A helical minibinder against an archaeal ParB/Sulfiredoxin domain

A tryptophan, set just beyond a short hydrophobic loop, was the bulkiest residue in a largely leucine-lined site on a ParB/Sulfiredoxin domain-containing protein from Candidatus Hadarchaeia. A 67-residue minibinder was edited against this site, one residue per round. All structures and outcomes here came from prediction rather than measurement, and real binding may differ.

Target sequence: MEKREMRHFPLWWLVHTKEEREQLKRNIAELGIKEPIKVSKIGGIIVDGNLRYEIARELGIEVSFTYARFDELCYYALRSAKRLLRILNRKVKACLHQL

Starting binder: SARERLKELRELMRQIRALIPILDAFSDDDDDDEERRRYRRELKRMLRRLEKAERKLKKKIRAEAAA

The two are predicted to dock like this:
Amino acid sequence: MEKREMRHFPLWWLVHTKEEREQLKRNIAELGIKEPIKVSKIGGIIVDGNLRYEIARELGIEVSFTYARFDELCYYALRSAKRLLRILNRKVKACLHQL
Amino acid sequence: SARERLKELRELMRQIRALIPILDAFSDDDDDDEERRRYRRELKRMLRRLEKAERKLKKKIRAEAAA
Repeated sequence: MEKREMRHFPLWWLVHTKEEREQLKRNIAELGIKEPIKVSKIGGIIVDGNLRYEIARELGIEVSFTYARFDELCYYALRSAKRLLRILNRKVKACLHQL
Repeated sequence: SARERLKELRELMRQIRALIPILDAFSDDDDDDEERRRYRRELKRMLRRLEKAERKLKKKIRAEAAA
């Protein structure tokens, strides 16, 4: 209903592969988007559905969204942080090894 | 090249710095703080290592340019 400035979770692209993106894009093109995008009320940050949102924009598909409860925000933020820590740790190790 | 490595290192530092405020913003004051604090400590440790490497790399670049 309301037009909102929504922002992707920082570094959201790092946790998705090209294969995952292409498969989801095909699924969305055929079936649409069934689950709403979960957004924080504070800051308008997408905490779940970052890839679905990006694909919806690419395909010109309307999406529904819902505000995450505070406990959901904590869960999604920790989950995202855990995934990103793994990836960043590998990147840091690789970067330092090149020195 | 050493300048390319410095650019890559700085980009990685920028990425890590972007994540810390998000962990702070969604902090629960009582429960689940242990895990969040651990992740925050890990990110800061990564930054300290990269900052040390940045100084070393800058010194190397200056030495090469001055020779």

The binder's first helix ran from the target's L99 to its F9–L11 loop. F26, in the binder's connecting loop, lay against the target's strand and helix residues, and the second helix returned along target L78, L85, V92 and L96.

Round 1 made the edit E42->N in the second helix, where the glutamate grazed target L85. The variant ranked lower than the starting design. The asparagine packed against L85 and binder E35 formed a salt bridge with target K82, but binder R36 left target L78, which may have outweighed those gains.

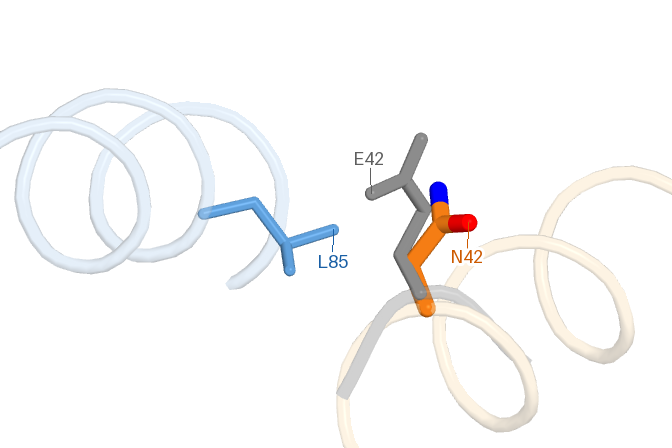
E42->N beside target L85, with the old side chain in gray, the new one in orange and the target in blue. Here and below, any dashes link polar atoms that lie close in one sampled model; the text goes by what most predictions agree on, which may be fewer bonds.

In round 2, R49->S replaced a second-helix arginine that rested on target L96. The ranking hardly moved. Serine only brushed L96, suggesting that this contact contributed little.

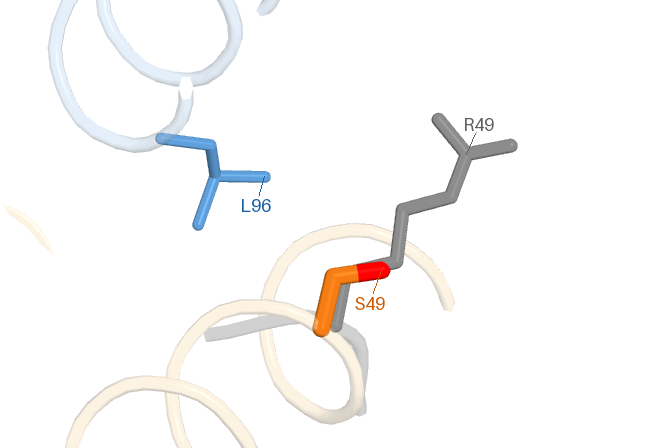
R49->S beside target L96.

Round 3 tried L23->A in the first helix, at a leucine lying against target A81. The modelled interface deteriorated. Alanine made no steady contact, and binder Y39 shifted onto A81 and away from target L78, K82 and L85. A small target residue probably needed a larger partner to fill the space above it.

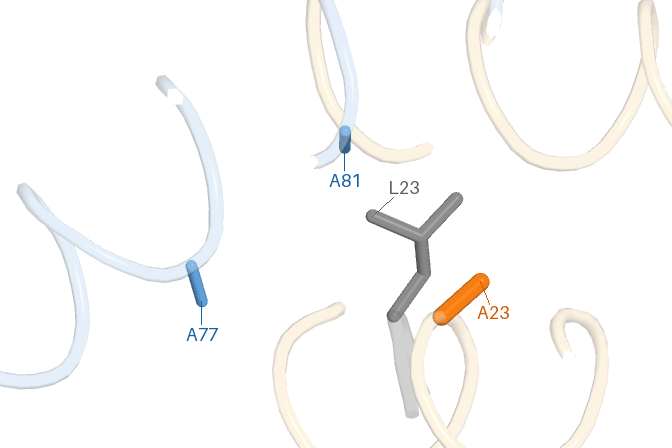
L23->A with target A77 and A81.

Round 4 introduced Q15->F where the first helix's glutamine packed against target L11. This was predicted to destabilize the complex severely, and the binder could no longer be placed reliably. The rigid ring may have been too large for the space beside the loop.

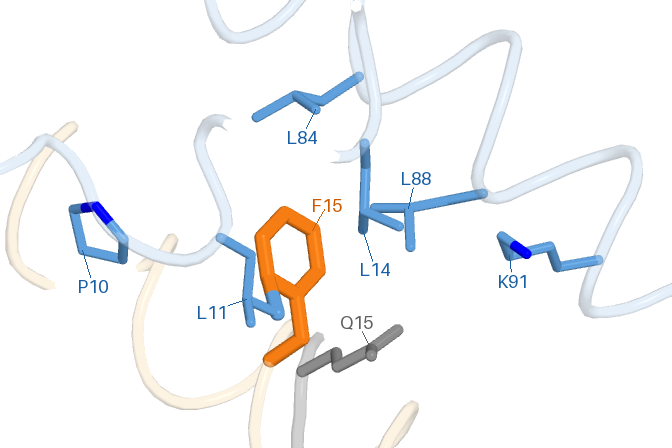
Q15->F among target P10, L11, L14, L84, L88 and K91.

The edit in round 5, L9->T, shortened a first-helix leucine touching target C95. The variant ranked about level with the running best. Threonine scarcely reached C95, but binder L12 moved against it, perhaps compensating.

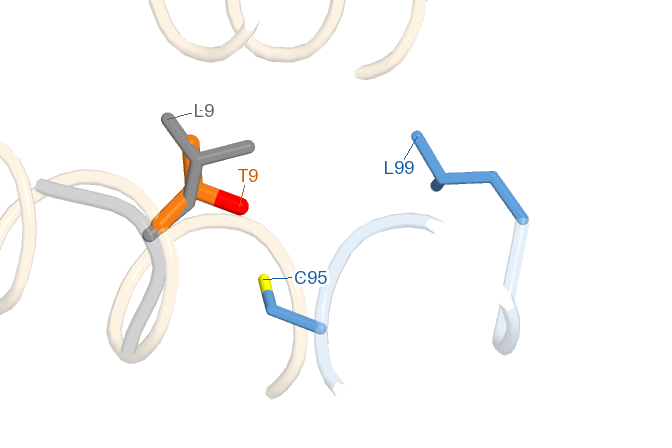
L9->T with target C95 and L99.

Round 6 made R5->F near the start of the first helix, where arginine hydrogen-bonded to the backbone of target Q98 and packed against Q98 and L99. The variant ranked far lower, with no dependable binding arrangement. Phenylalanine cannot donate that hydrogen bond, although its bulk could also have been responsible.

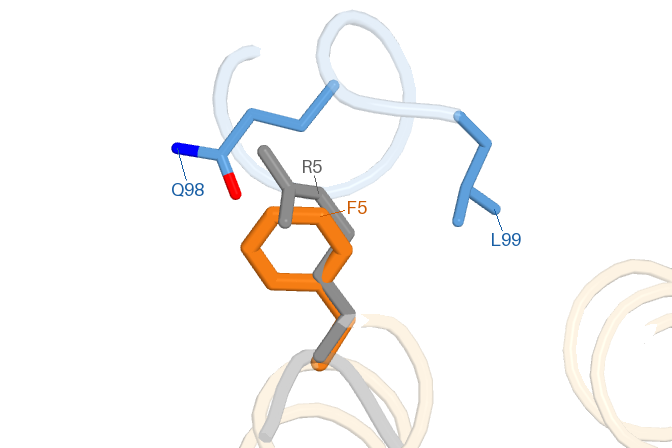
R5->F near target Q98 and L99, with the variant laid onto the earlier design's pose.

Round 7 revisited the leucine on target C95 with L9->M. The modelled interface neither improved nor deteriorated appreciably. Methionine kept C95 and reached target L99 as well, so this position seemed to tolerate both shorter and longer side chains.

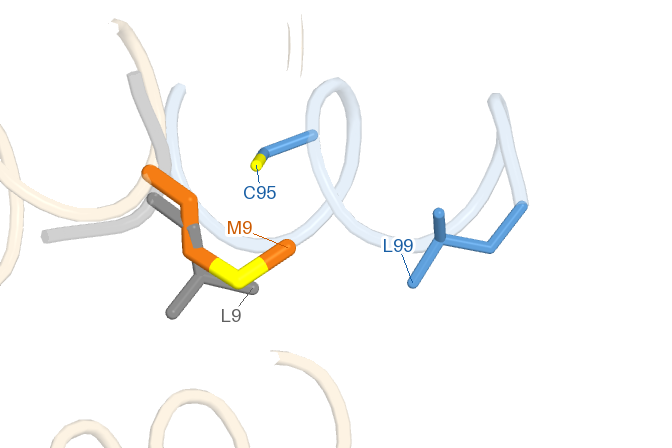
L9->M with target C95 and L99.

In round 8, L19->Y enlarged a first-helix residue that sat against target F9 and L84. Predicted stability stayed about the same. Tyrosine added packing with target P10, S80 and A81 and hydrogen bonds to the backbone of A77 and A81. Binder L12, R36 and L50 each lost a contact, however, possibly cancelling the benefit.

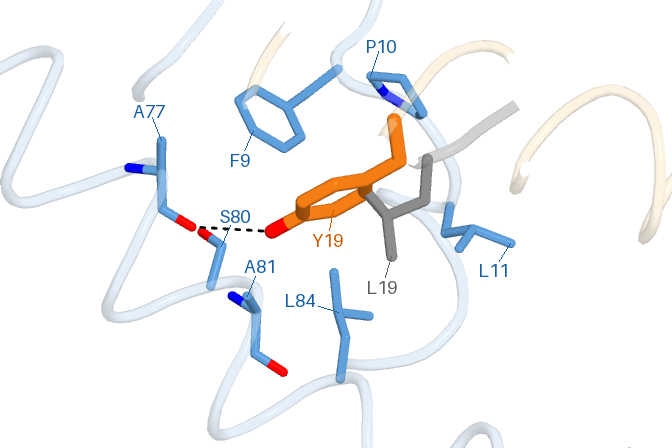
L19->Y among target F9, P10, L11, A77, S80, A81 and L84.

Round 9 applied Q15->A to the glutamine on target L11. The design ranked lower. Alanine still touched L11, but binder I16 lost target L88 and binder M46 lost target V92, as though the small side chain had let the helices settle differently.

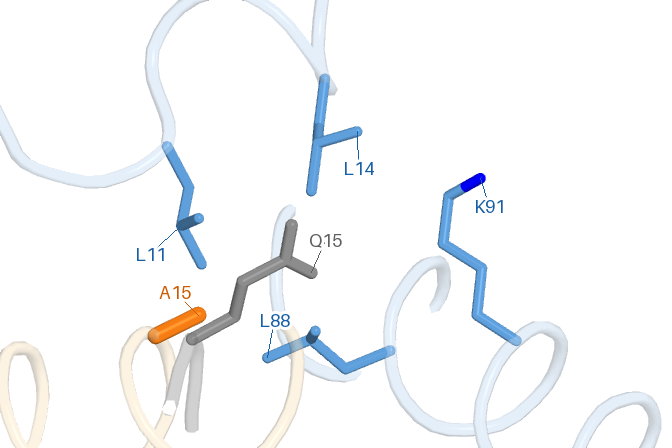
Q15->A with target L11, L14, L88 and K91.

Round 10 tested Q15->N at the same contact with target L11. The ranking was essentially unchanged. Asparagine kept that contact, while binder A18 and I22 gained packing on target P10 and I45, respectively. A medium-sized amide apparently suited this position better than a methyl group or a ring.

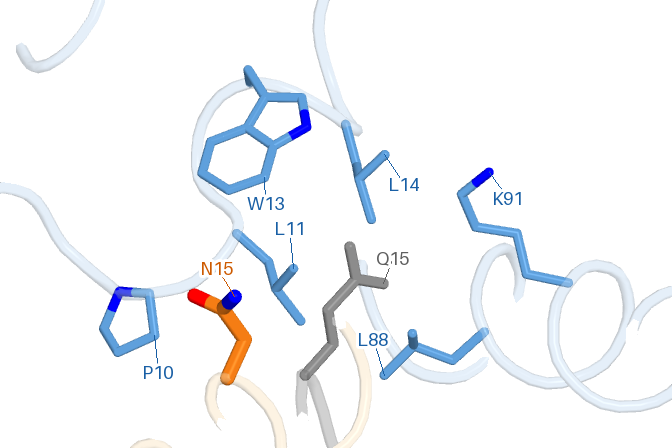
Q15->N with target P10, L11, W13, L14, L88 and K91.

Round 11 brought A18->I to a first-helix alanine that only skimmed target P10. The edit was predicted to stabilize the complex, and the variant became the running best. Isoleucine packed against target L11, plausibly covering nonpolar loop surface beyond alanine's reach. Binder E8 and L12 also gained target C95 and binder R5 gained a hydrogen bond to target Q98, though binder I16 and M46 lost target L88.

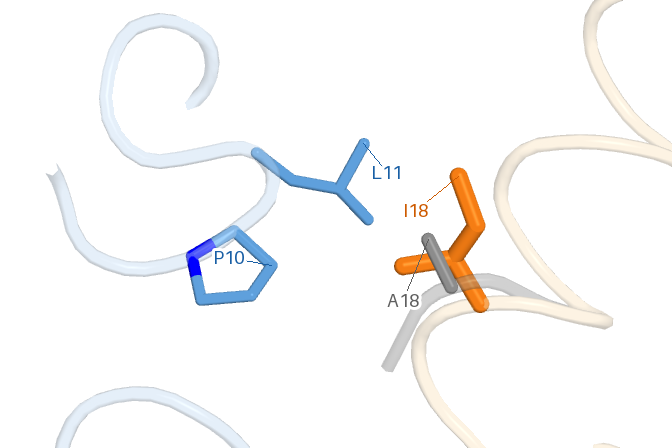
A18->I beside target P10 and L11.

In round 12, L50->N replaced a second-helix leucine that lay on target V92 and L96. The design ranked far below the running best, and its placement became uncertain. An amide on this greasy patch would likely have shed water without finding hydrogen-bond partners.

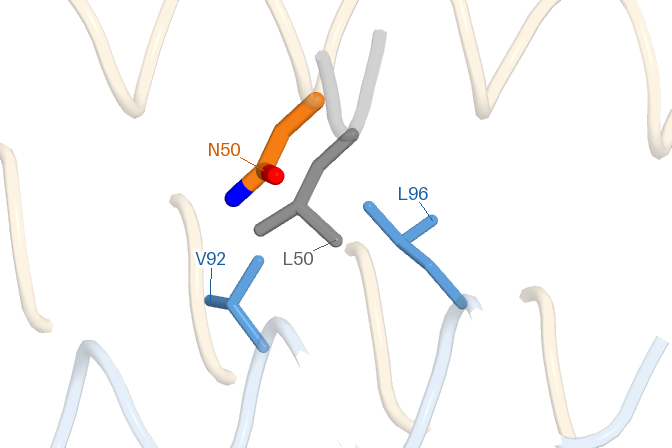
L50->N with target V92 and L96.

Round 13 made E35->D in the second helix, at a glutamate in marginal contact with target L78. The ranking held steady. Aspartate kept both the charge and the faint contact, as might be expected at the rim of an interface.

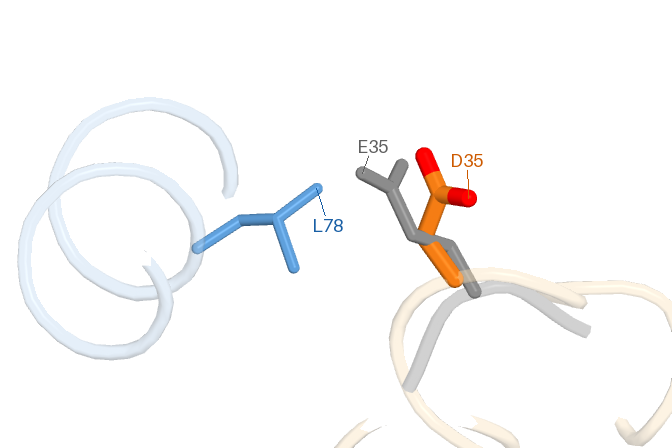
E35->D beside target L78.

Round 14 introduced E8->Y in the first helix, where the glutamate now packed against target C95. The modelled interface improved, and the edit was carried forward alongside I18. Tyrosine itself only grazed target K91, but binder Q15 gained a hydrogen bond to the backbone of target L11 and packing against W13, and binder I16 regained target L88. Binder R5 lost a hydrogen bond to Q98, and binder L12 left K91 and V92. The benefit may therefore have come from reseating the helix.

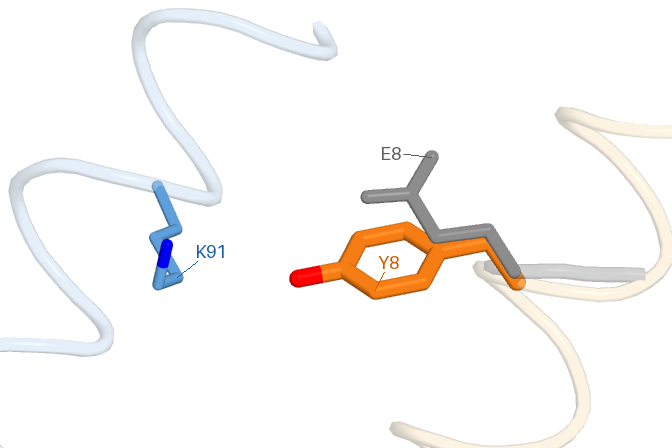
E8->Y beside target K91, with the old binder laid onto the new pose.

The edit in round 15 was L12->I, at a first-helix leucine by then only loosely touching target L11 and L88. The variant ranked about the same. Isoleucine packed against L11 while binder I22 lost target F9, seemingly an even trade.

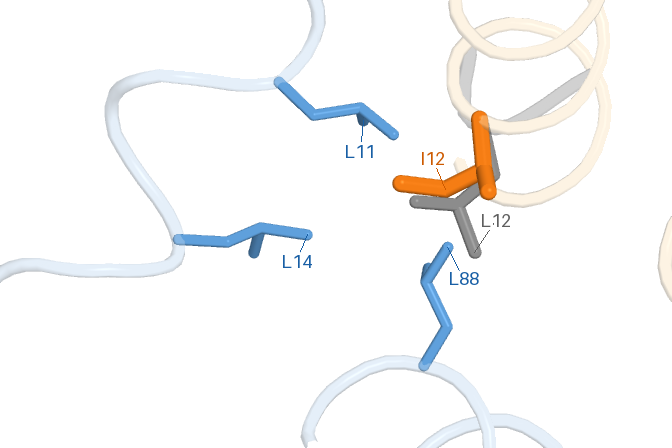
L12->I with target L11, L14 and L88.

Round 16 repeated Q15->A, now with the glutamine bonded to the backbone of target L11 and packed against L11 and W13. The modelled interface deteriorated sharply. Alanine kept only the L11 packing, and binder I16, L19 and L23 each lost a contact. The penalty exceeded that of round 9, probably because the glutamine now had more to lose.

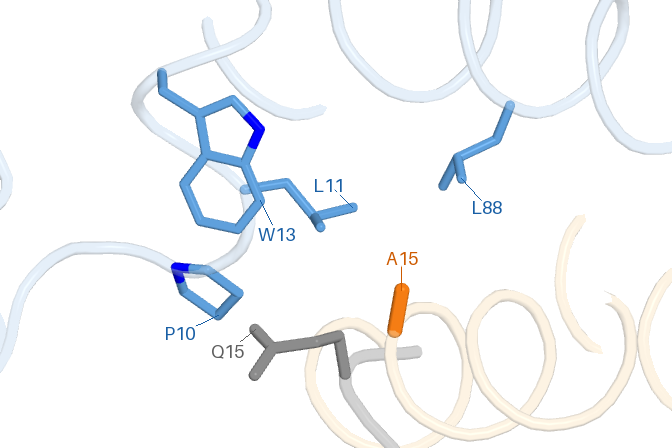
Q15->A with target P10, L11, W13 and L88.

Round 17 made F26->I in the connecting loop, whose phenylalanine lay against target S40, I45, L73 and A77. A large destabilization of the complex was predicted. Isoleucine reached only L73 and C74, and binder L23 lost target A77. The broad ring had apparently bridged strand and helix in a way the shorter, branched side chain could not.

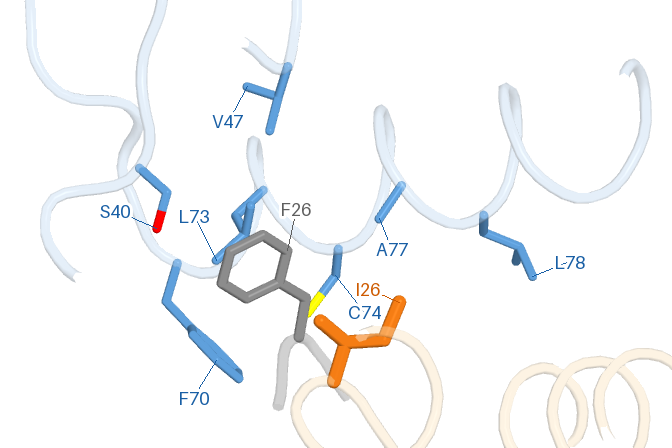
F26->I among target S40, V47, F70, L73, C74, A77 and L78.

In round 18, M46->V shortened a second-helix methionine that packed against target L88, N89 and V92. The variant ranked higher and became the running best. Valine touched those residues and L85 only lightly, while binder R49 gained target V92. The smaller side chain may have relieved crowding, but the contacts did not clearly explain the gain.

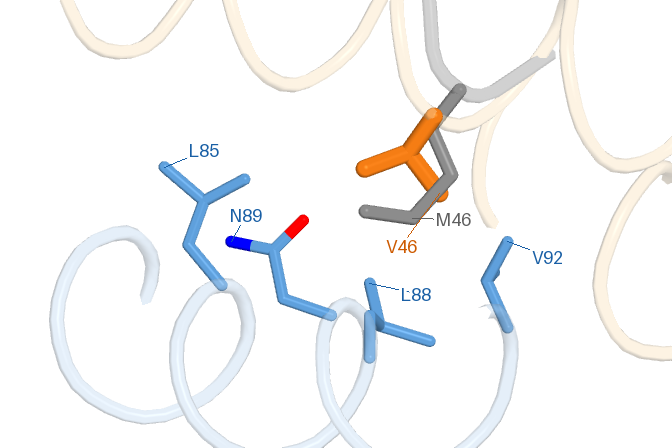
M46->V with target L85, L88, N89 and V92.

Round 19 tried E35->I at the glutamate skimming target L78. Predicted stability showed no real change, and the edit was not kept. Isoleucine was equally remote from L78, so, as the aspartate had suggested, this position probably lay too far out to matter much.

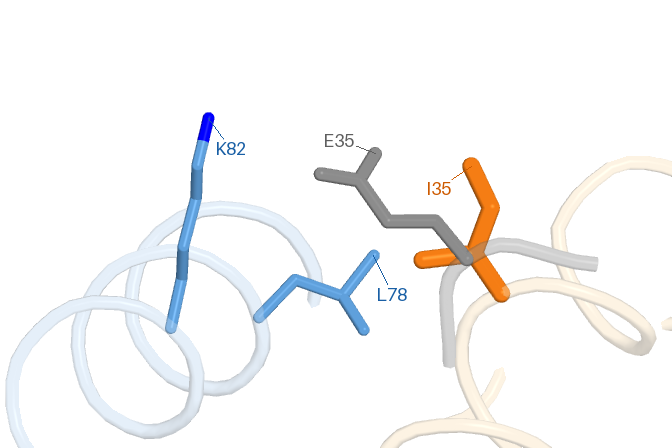
E35->I with target L78 and K82.

The best design overall combined A18->I, E8->Y and M46->V. It ranked far higher than the start, with a confidently modelled interface in which binder Y8 hydrogen-bonded to target K91 and binder I18 lay against target P10.

Final binder: SARERLKYLRELMRQIRILIPILDAFSDDDDDDEERRRYRRELKRVLRRLEKAERKLKKKIRAEAAA

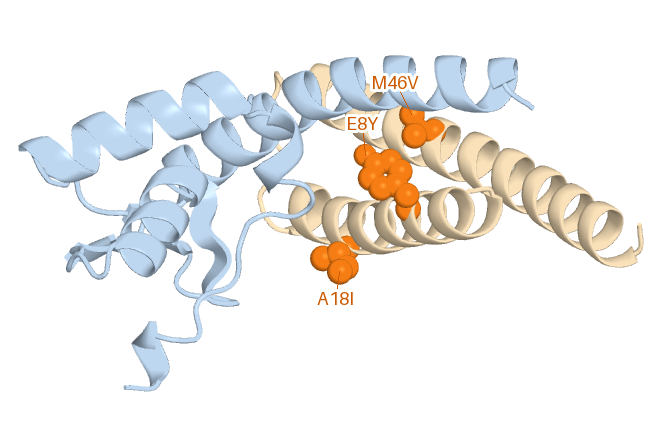
The final complex, with the target in pale blue, the binder in pale orange and the side chains that differ from the start as orange spheres.

The predictions favored a binder that held the target's F9–W13 stretch with an amide at position 15, glutamine in the best design, supported by isoleucine at 18. They favored an aromatic ring at binder position 26 between the target's strands and helix, leucine at 23 over target A81, and leucine at 50 against target V92. Tyrosine at binder position 8 and a compact valine at 46 were also preferred, while positions 9, 12, 19, 35 and 49 tolerated the alternatives tried. The changes to avoid were alanine at 15 or 23, phenylalanine at 5 or 15, isoleucine at 26, and asparagine at 42 or 50. Extra contacts at the edited residue did not by themselves signal a more stable modelled complex; the fit of the whole binder appeared to matter more.